The target was an immunity protein 30 domain-containing protein from an unclassified Emticicia.

Target sequence: MNPQLNKESIINARQLTNDQDYQVFEEIAQLSNQGTLTIEDFDTICHGFYDDSEDFDFLSEGLSECLNRIMEGYPIETYVEKLVDAIEIFNDHAIMSYGFILSQWFIDEEKRTILSGLINRKSEETKEIFRRVLNEQIAFYNNYDGLGYMAGSANKLLQGIK

Starting minibinder sequence: MTKAERRAFYDFRRAVSGATLYARYLITDDGMSLDEAFDLFRAMLEGIDAKFRRDLDRARRRER

Computed backbone of the complex, before any changes:
């Protein structure tokens, strides 16, 4: 665990209402660029996602990059497992952020099979969080002509949750 | 920029990301030619642009 990361500082800053808030996330980006973040930092980084942030795009891009860099060199199955286990951290203030991350994975049938297998080991309460995420993704993509395949892919994963 | 306008931009970026992901999937996993994939991508972007313009107009009227 990186001693320079502080979960409470991240939670307090993710609204992004002043320059000091941005500094918290700029320092995280610096740690990521230095290669000093490890898999033990994954959950702490996840606390930064916040759908109601004043600058959601800044958070989404920067934090997703950090997670991808942390998981570089791990098997795909390990990354998917971390993402599935992390949904509790996103509920309920970052459901759109989580769905956006998950969409990188559910377009592909192989990754959907891994996802559904892991999700189906979870409690009914956790499965309901996943169903809510996927229904939001389906509704979102159905608002766009031409993105029906993305909605269909989300629906295929949803139908795989028993 | 207002919160409603920020939401419209966020939805726009999410949609563009989805279109990019789908185009990449078509090229890499489905074996679609670059020309075909770019034709579909352009069509997706036209729909995304149209919806973004409506969302942004709505957001601006709500703030008035």

Nobody measured binding here; all structures and outcomes came from computational prediction.

For Arg6Ile+Arg13Lys+Ala15Val, the predicted result against the starting baseline was a loss. On the binder's first helix, Ile6 gave up arginine's hydrogen bond to the backbone of target Glu54, and Lys13 kept the salt bridge to target Asp57 but left Glu61. Val15 added target Leu147 to alanine's contacts with Phe140 and Tyr144. Binder Lys3 also lost its salt bridge to target Asp52, so a weaker hold on this acidic stretch may have been the cost.

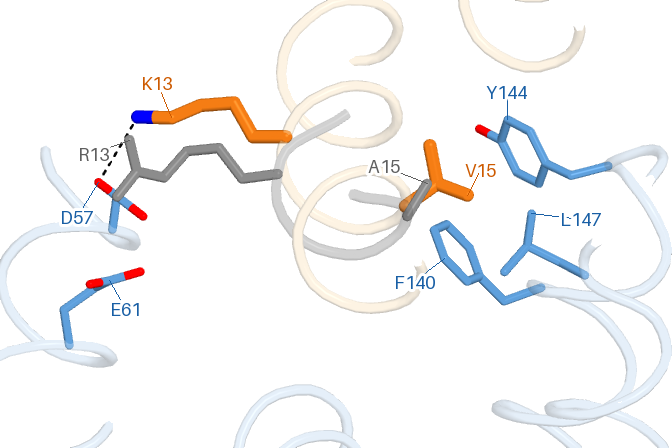
Ala15Val and Arg13Lys near target Asp57, Glu61, Phe140, Tyr144 and Leu147, with old side chains gray, new ones orange and target residues blue. Only one of the repeated predictions is pictured each time, with dashes for its possible hydrogen bonds; only those that persist from model to model count as bonds in the text.

With Ala15Met+Ile48Leu installed, the binder was predicted to be far inferior. Met15 reached target Leu147, and Leu48, on the second helix, still lay against target Tyr144. However, binder Met44 traded its packing on target Gly146 and Leu147 for a backbone hydrogen bond to Tyr144, and binder Arg14 lost its salt bridge to target Glu136. The bulky methionine may have disturbed the fit, though Leu48 could share the blame.

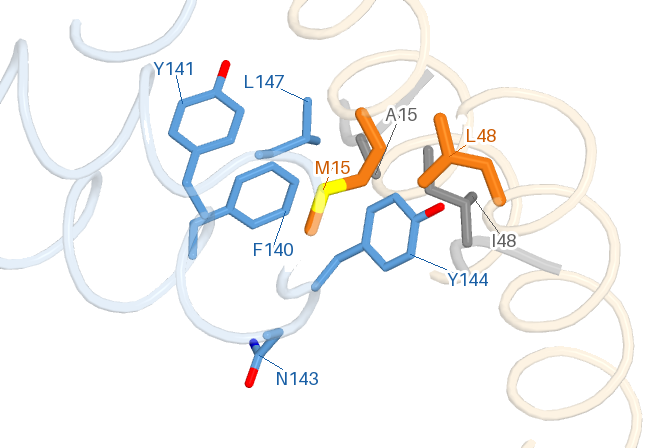
Ala15Met and Ile48Leu beside target Phe140, Tyr144 and Leu147.

The modelled interaction was essentially unaffected by Phe12Lys. Neither side chain at this first-helix position made lasting contact with the target, which probably explains why such a drastic swap was tolerated. Elsewhere, binder Tyr22 picked up target Met150, while binder Arg14 lost its salt bridge to target Glu136.

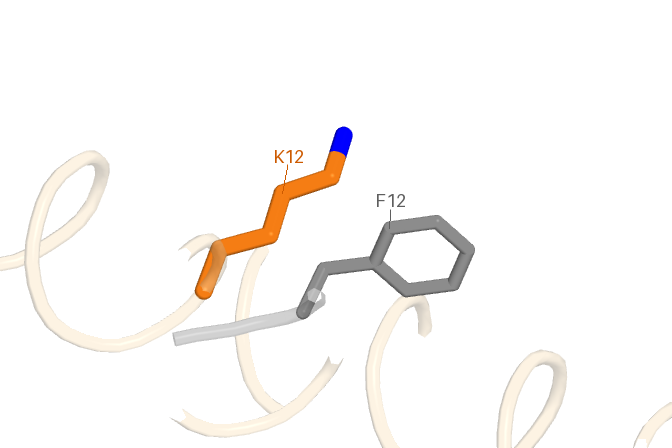
Phe12Lys, with no target residue close enough to draw.

Following Tyr25His, the binder was expected to bind more tightly, and this variant became the baseline. The tyrosine, late in the first helix, had rested against target Ile107 and Tyr149. Histidine let go of Ile107 but stayed against Tyr149 and hydrogen-bonded to it. Its smaller ring, with nitrogens able to donate or accept a hydrogen bond, seemed a better partner for that tyrosine.

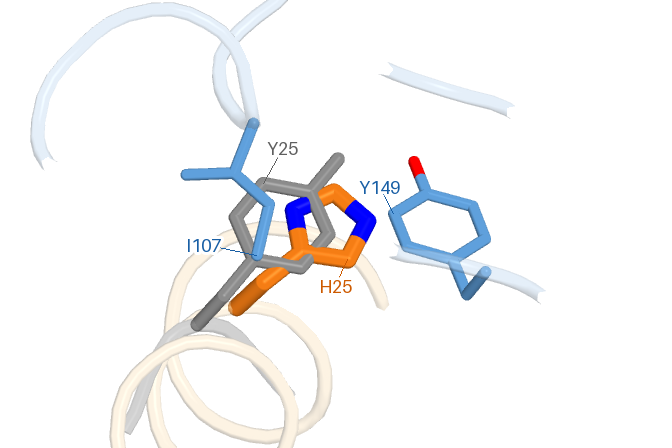
Tyr25His with target Ile107 and Tyr149.

His25Asn+Lys51Arg bound far less strongly than the new baseline in the model. Asn25 preserved the hydrogen bond to target Tyr149 but lost the packing against it. Arg51, on the second helix, touched target Asn143 and Tyr144 just as lysine had, and binder Lys3 gained a salt bridge to target Glu54. I would infer that the ring at 25 mattered alongside the hydrogen bond, although Arg51 was never tested alone.

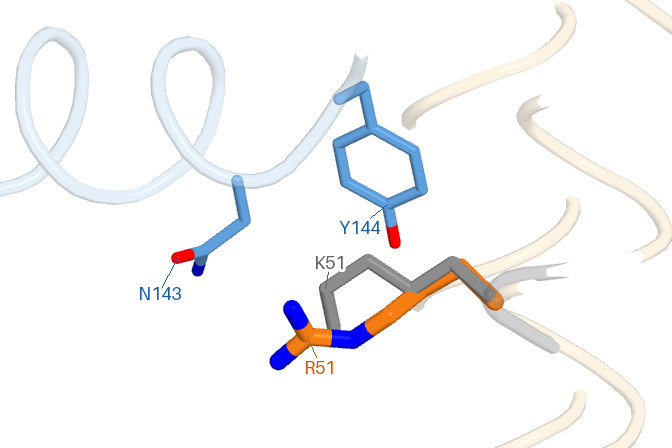
Lys51Arg next to target Asn143 and Tyr144.

With Tyr10Arg+Arg14Leu, binding was expected to tighten, and both mutations were carried forward. Binder Tyr10 had contacted target Phe56, Asp57, Met96 and Phe100 and hydrogen-bonded to Ser60. Arg10 kept Phe56, formed a salt bridge with target Asp52 and hydrogen-bonded to the backbone of Asp51. Leu14 gave up the Glu136 salt bridge but added target Phe56 to its existing neighbours Met96, Phe100 and Phe140.

Binder Arg6 also exchanged its backbone-directed hydrogen bond to target Glu54 for a salt bridge, while binder Lys3 lost contact with Asp52. The pair plausibly matched the surface better, placing charge by the acidic loop and a hydrocarbon side chain in the nonpolar patch, but neither mutation can be credited separately.

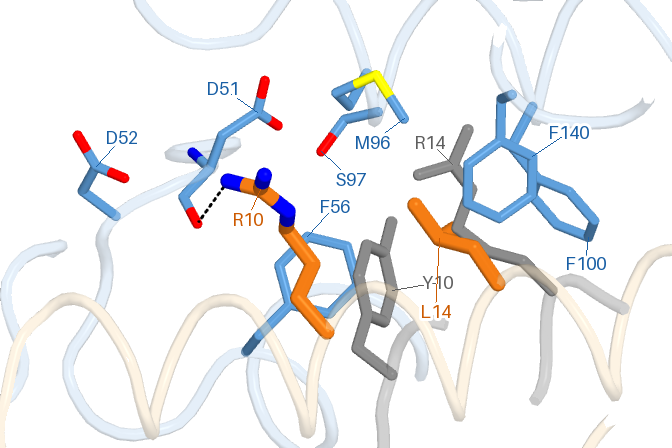
Tyr10Arg and Arg14Leu among target Asp51, Asp52, Phe56, Met96, Phe100 and Phe140.

Asp11Asn was a wash in the predictions and was not kept. Both side chains, similar in size and shape, leaned on target Phe140, so the negative charge at this first-helix position appeared dispensable.

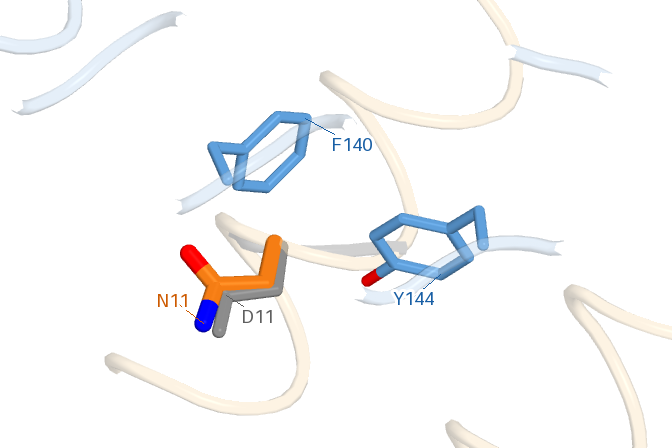
Asp11Asn near target Phe140 and Tyr144.

Tyr22Gln gave an inferior binder, according to the model. Binder Tyr22 had packed against target Tyr149 and Met150. Glutamine kept both, reached Leu147 and hydrogen-bonded to the backbones of Gly146 and Met150, while binder Arg6 lost its salt bridge to target Glu54. Those new hydrogen bonds apparently did not repay the loss of a broad aromatic face on a largely nonpolar surface.

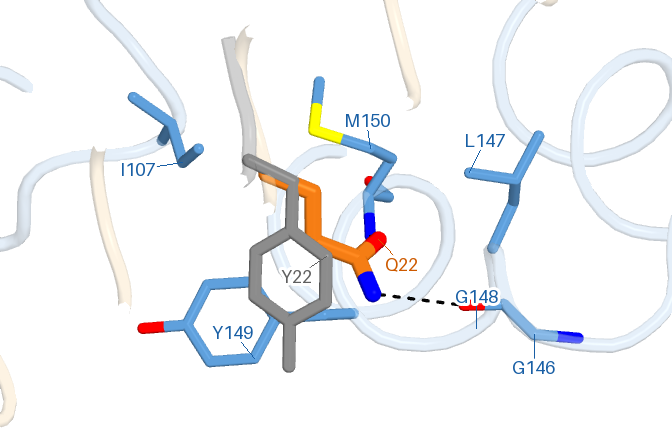
Tyr22Gln by target Gly146, Leu147, Tyr149 and Met150.

The predicted interaction suffered with Arg6Ser+Ala15Ser+Lys51Glu. Ser6 replaced the salt bridge to target Glu54 with a hydrogen bond to its backbone, and Glu51 held target Tyr144 but lost Asn143. Ser15 kept alanine's contacts while putting a hydroxyl against target Phe140 and Tyr144. Either that polar group or the removal of positive charge facing an acidic target could have hurt.

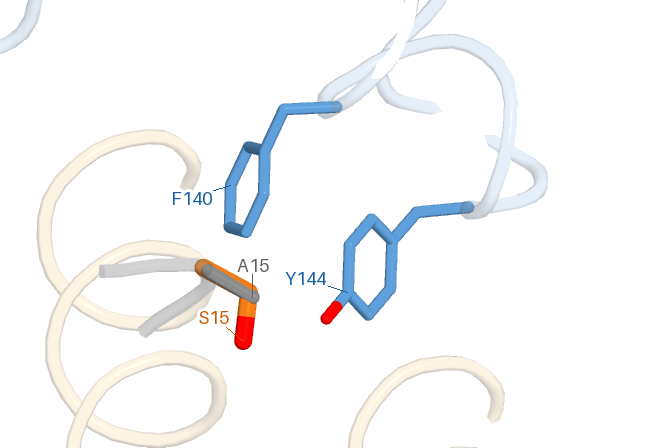
Ala15Ser against target Phe140 and Tyr144.

After Leu14His+Leu21Pro+Met44Leu, the binder was predicted to bind far less tightly. His14 hydrogen-bonded to target Gln137 and kept Phe100 and Phe140, but lost Phe56 and Met96. Binder Leu21 had spanned target Ser103, Gln104, Ile107 and Met150, whereas proline touched only Ile107. Leu44 retained methionine's contacts. Thinner nonpolar packing was a likely cause, and proline, lacking a backbone NH, may also have strained the first helix.

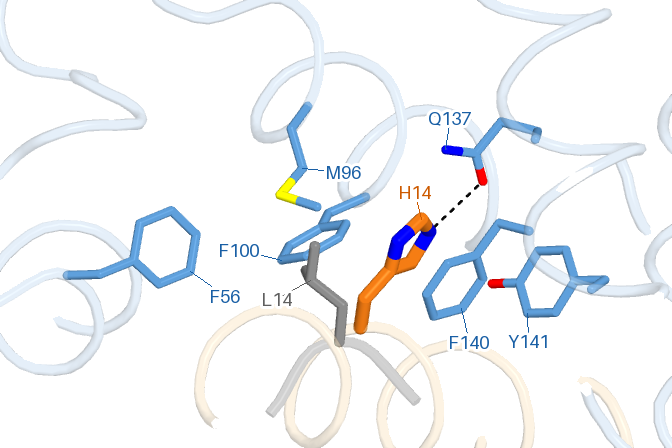
Leu14His with target Phe56, Met96, Phe100, Gln137 and Phe140.

Arg10Thr+Asp11Ile+Ile48Arg bound far less strongly than the baseline in the prediction. The model could not place this variant on the target with confidence, so its contacts could not be interpreted. The mutations had removed the arginine that reached target Asp51 and Asp52, altered a neighbour of Phe140, and put a charge where isoleucine had met Tyr144. Which mattered most remained unclear.

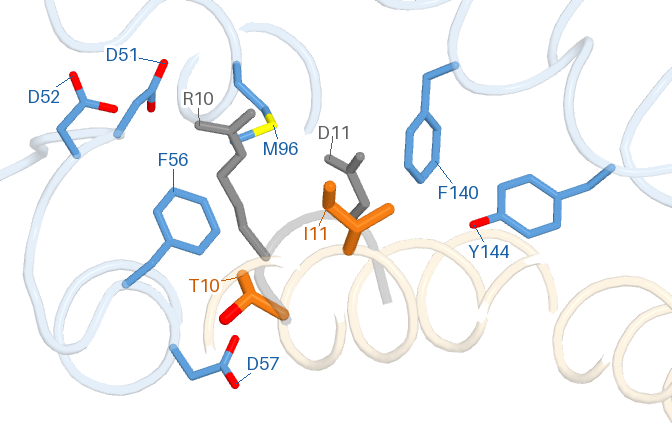
Arg10Thr and Asp11Ile, shown with target Asp51, Asp52, Phe56 and Phe140.

With Leu21Glu+Asp29Glu, the binder was expected to hold less tightly. Glu21 only grazed target Gln104 and Ile107, abandoning most of leucine's packing, and Glu29 left a negative charge beside target Asp108, as aspartate had. Binder Arg6 also lost its salt bridge to target Glu54. A carboxylate was probably a poor match for the nonpolar site around Ile107 and Met150.

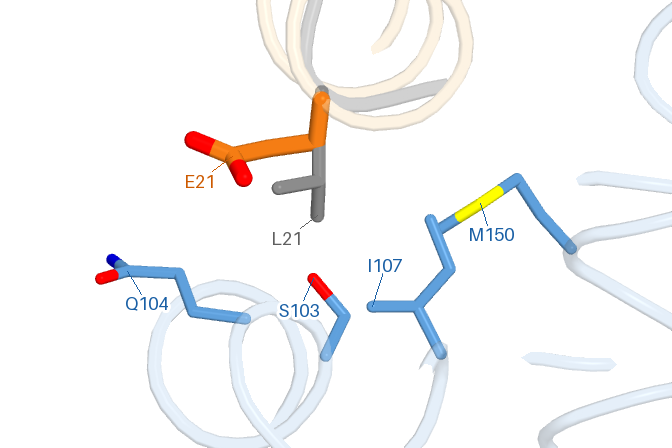
Leu21Glu near target Ser103, Gln104, Ile107 and Met150.

The computed outcome for Asp29Asn+Met44Ile+Arg62Ala was a gain, and all three mutations joined the baseline. At the end of the first helix, Asn29 replaced the like-charge pairing with target Asp108 with a hydrogen bond. Ile44 covered target Gly146 and Leu147 as methionine had, and position 62 stayed off the interface. Binder Met1 and Arg6 gained hydrogen bonds to target Glu54 and Asp52, respectively, while binder Arg10 lost its bond to Asp51. Relief of charge repulsion was the simplest explanation, though no variant isolated it.

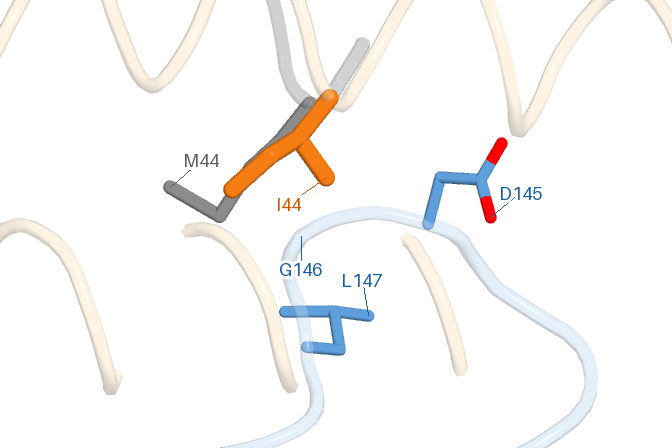
Met44Ile beside target Asp145, Gly146 and Leu147.

Phe12Lys+Ala43Asn produced an equivalent binder in the model and was set aside. Neither position, one on each helix, engaged the target consistently before or after, in keeping with the earlier tolerance at 12.

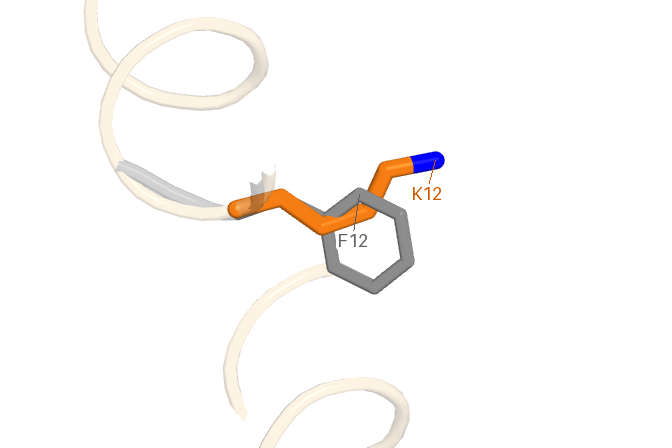
Phe12Lys, with no target residue within drawing range.

The modelled interaction weakened with Arg10His+Lys51Phe. His10 kept target Phe56 but no longer reached Asp51, while Phe51 preserved lysine's contacts with target Asn143 and Tyr144. Binder Met1 lost its hydrogen bond to target Glu54, and binder Arg6 lost its hydrogen bond and packing with Asp52. A shorter, mostly neutral side chain at 10 may have loosened the hold on the acidic loop, but a cost from Phe51 could not be excluded.

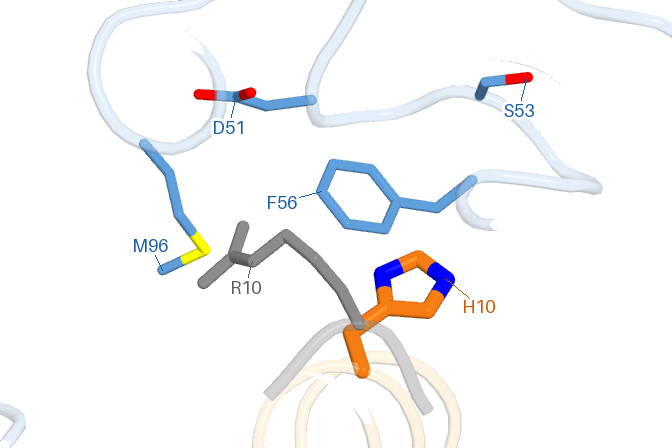
Arg10His with target Asp51, Ser53, Phe56 and Met96.

Following Met1Lys+Asp11Asn+Arg13Tyr, the binder was predicted to bind about as tightly as the baseline, which stayed in place. Lys1, at the N-terminus, still hydrogen-bonded to target Glu54, and Asn11 still met Phe140. Tyr13 kept arginine's packing on target Phe56 and Asp57 and added Ser60. Binder Arg10 regained its hydrogen bond to target Asp51 while binder Asn29 lost its bond to Asp108, so small changes may have cancelled out.

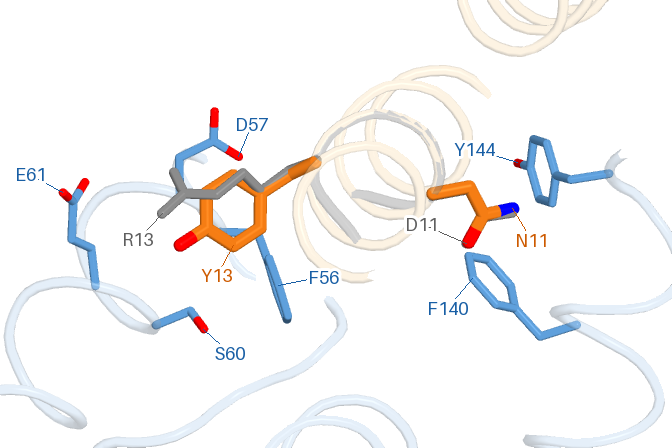
Arg13Tyr and Asp11Asn near target Phe56, Asp57, Ser60 and Phe140.

The best design overall carried Tyr10Arg+Arg14Leu+Tyr25His+Asp29Asn+Met44Ile+Arg62Ala. It was predicted to bind far better than the starting design, with a confidently modelled interface.

Final sequence: MTKAERRAFRDFRLAVSGATLYARHLITNDGMSLDEAFDLFRAILEGIDAKFRRDLDRARRAER

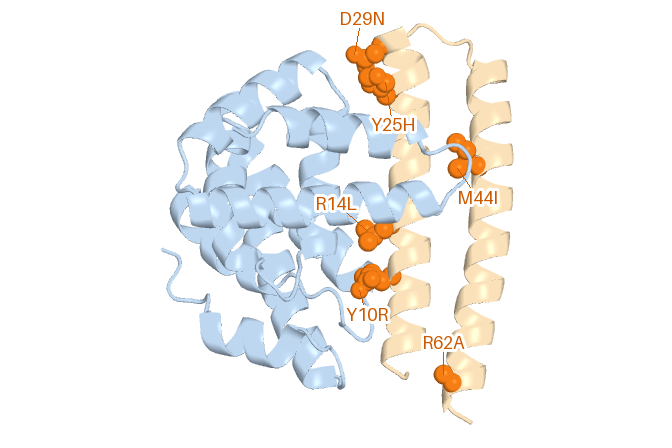
The final complex, with the target pale blue, the binder pale orange and side chains that differ from the start as orange spheres.

Overall, the predictions favored a first helix with a positive beginning, a nonpolar middle and a neutral, hydrogen-bonding end. Arginines at binder 6 and 10 faced the target's acidic loop from Asp51 to Glu54. Leucine at 14 sat among target Phe56, Met96, Phe100 and Phe140, and leucine at 21 against Ile107 and Met150. Rings at binder 22 and 25 suited target Tyr149, with tyrosine at 22 and histidine at 25 each backed by a single-mutation comparison. Neutral asparagine at 29 complemented target Asp108. On the second helix, Ile44, Ile48 and Lys51 covered the target's surface from Asn143 to Leu147.

The predictions argued against removing those arginines or rings, putting a polar residue at 14 or proline or glutamate at 21, and keeping an acid at 29. Every variant that replaced binder Ala15, Ile48 or Lys51 also fared worse. Most of these warnings came from combined mutations, so they remained tentative for any one position. Binder positions 12 and 43 looked freer to vary, and asparagine at 11 and tyrosine at 13 appeared tolerated.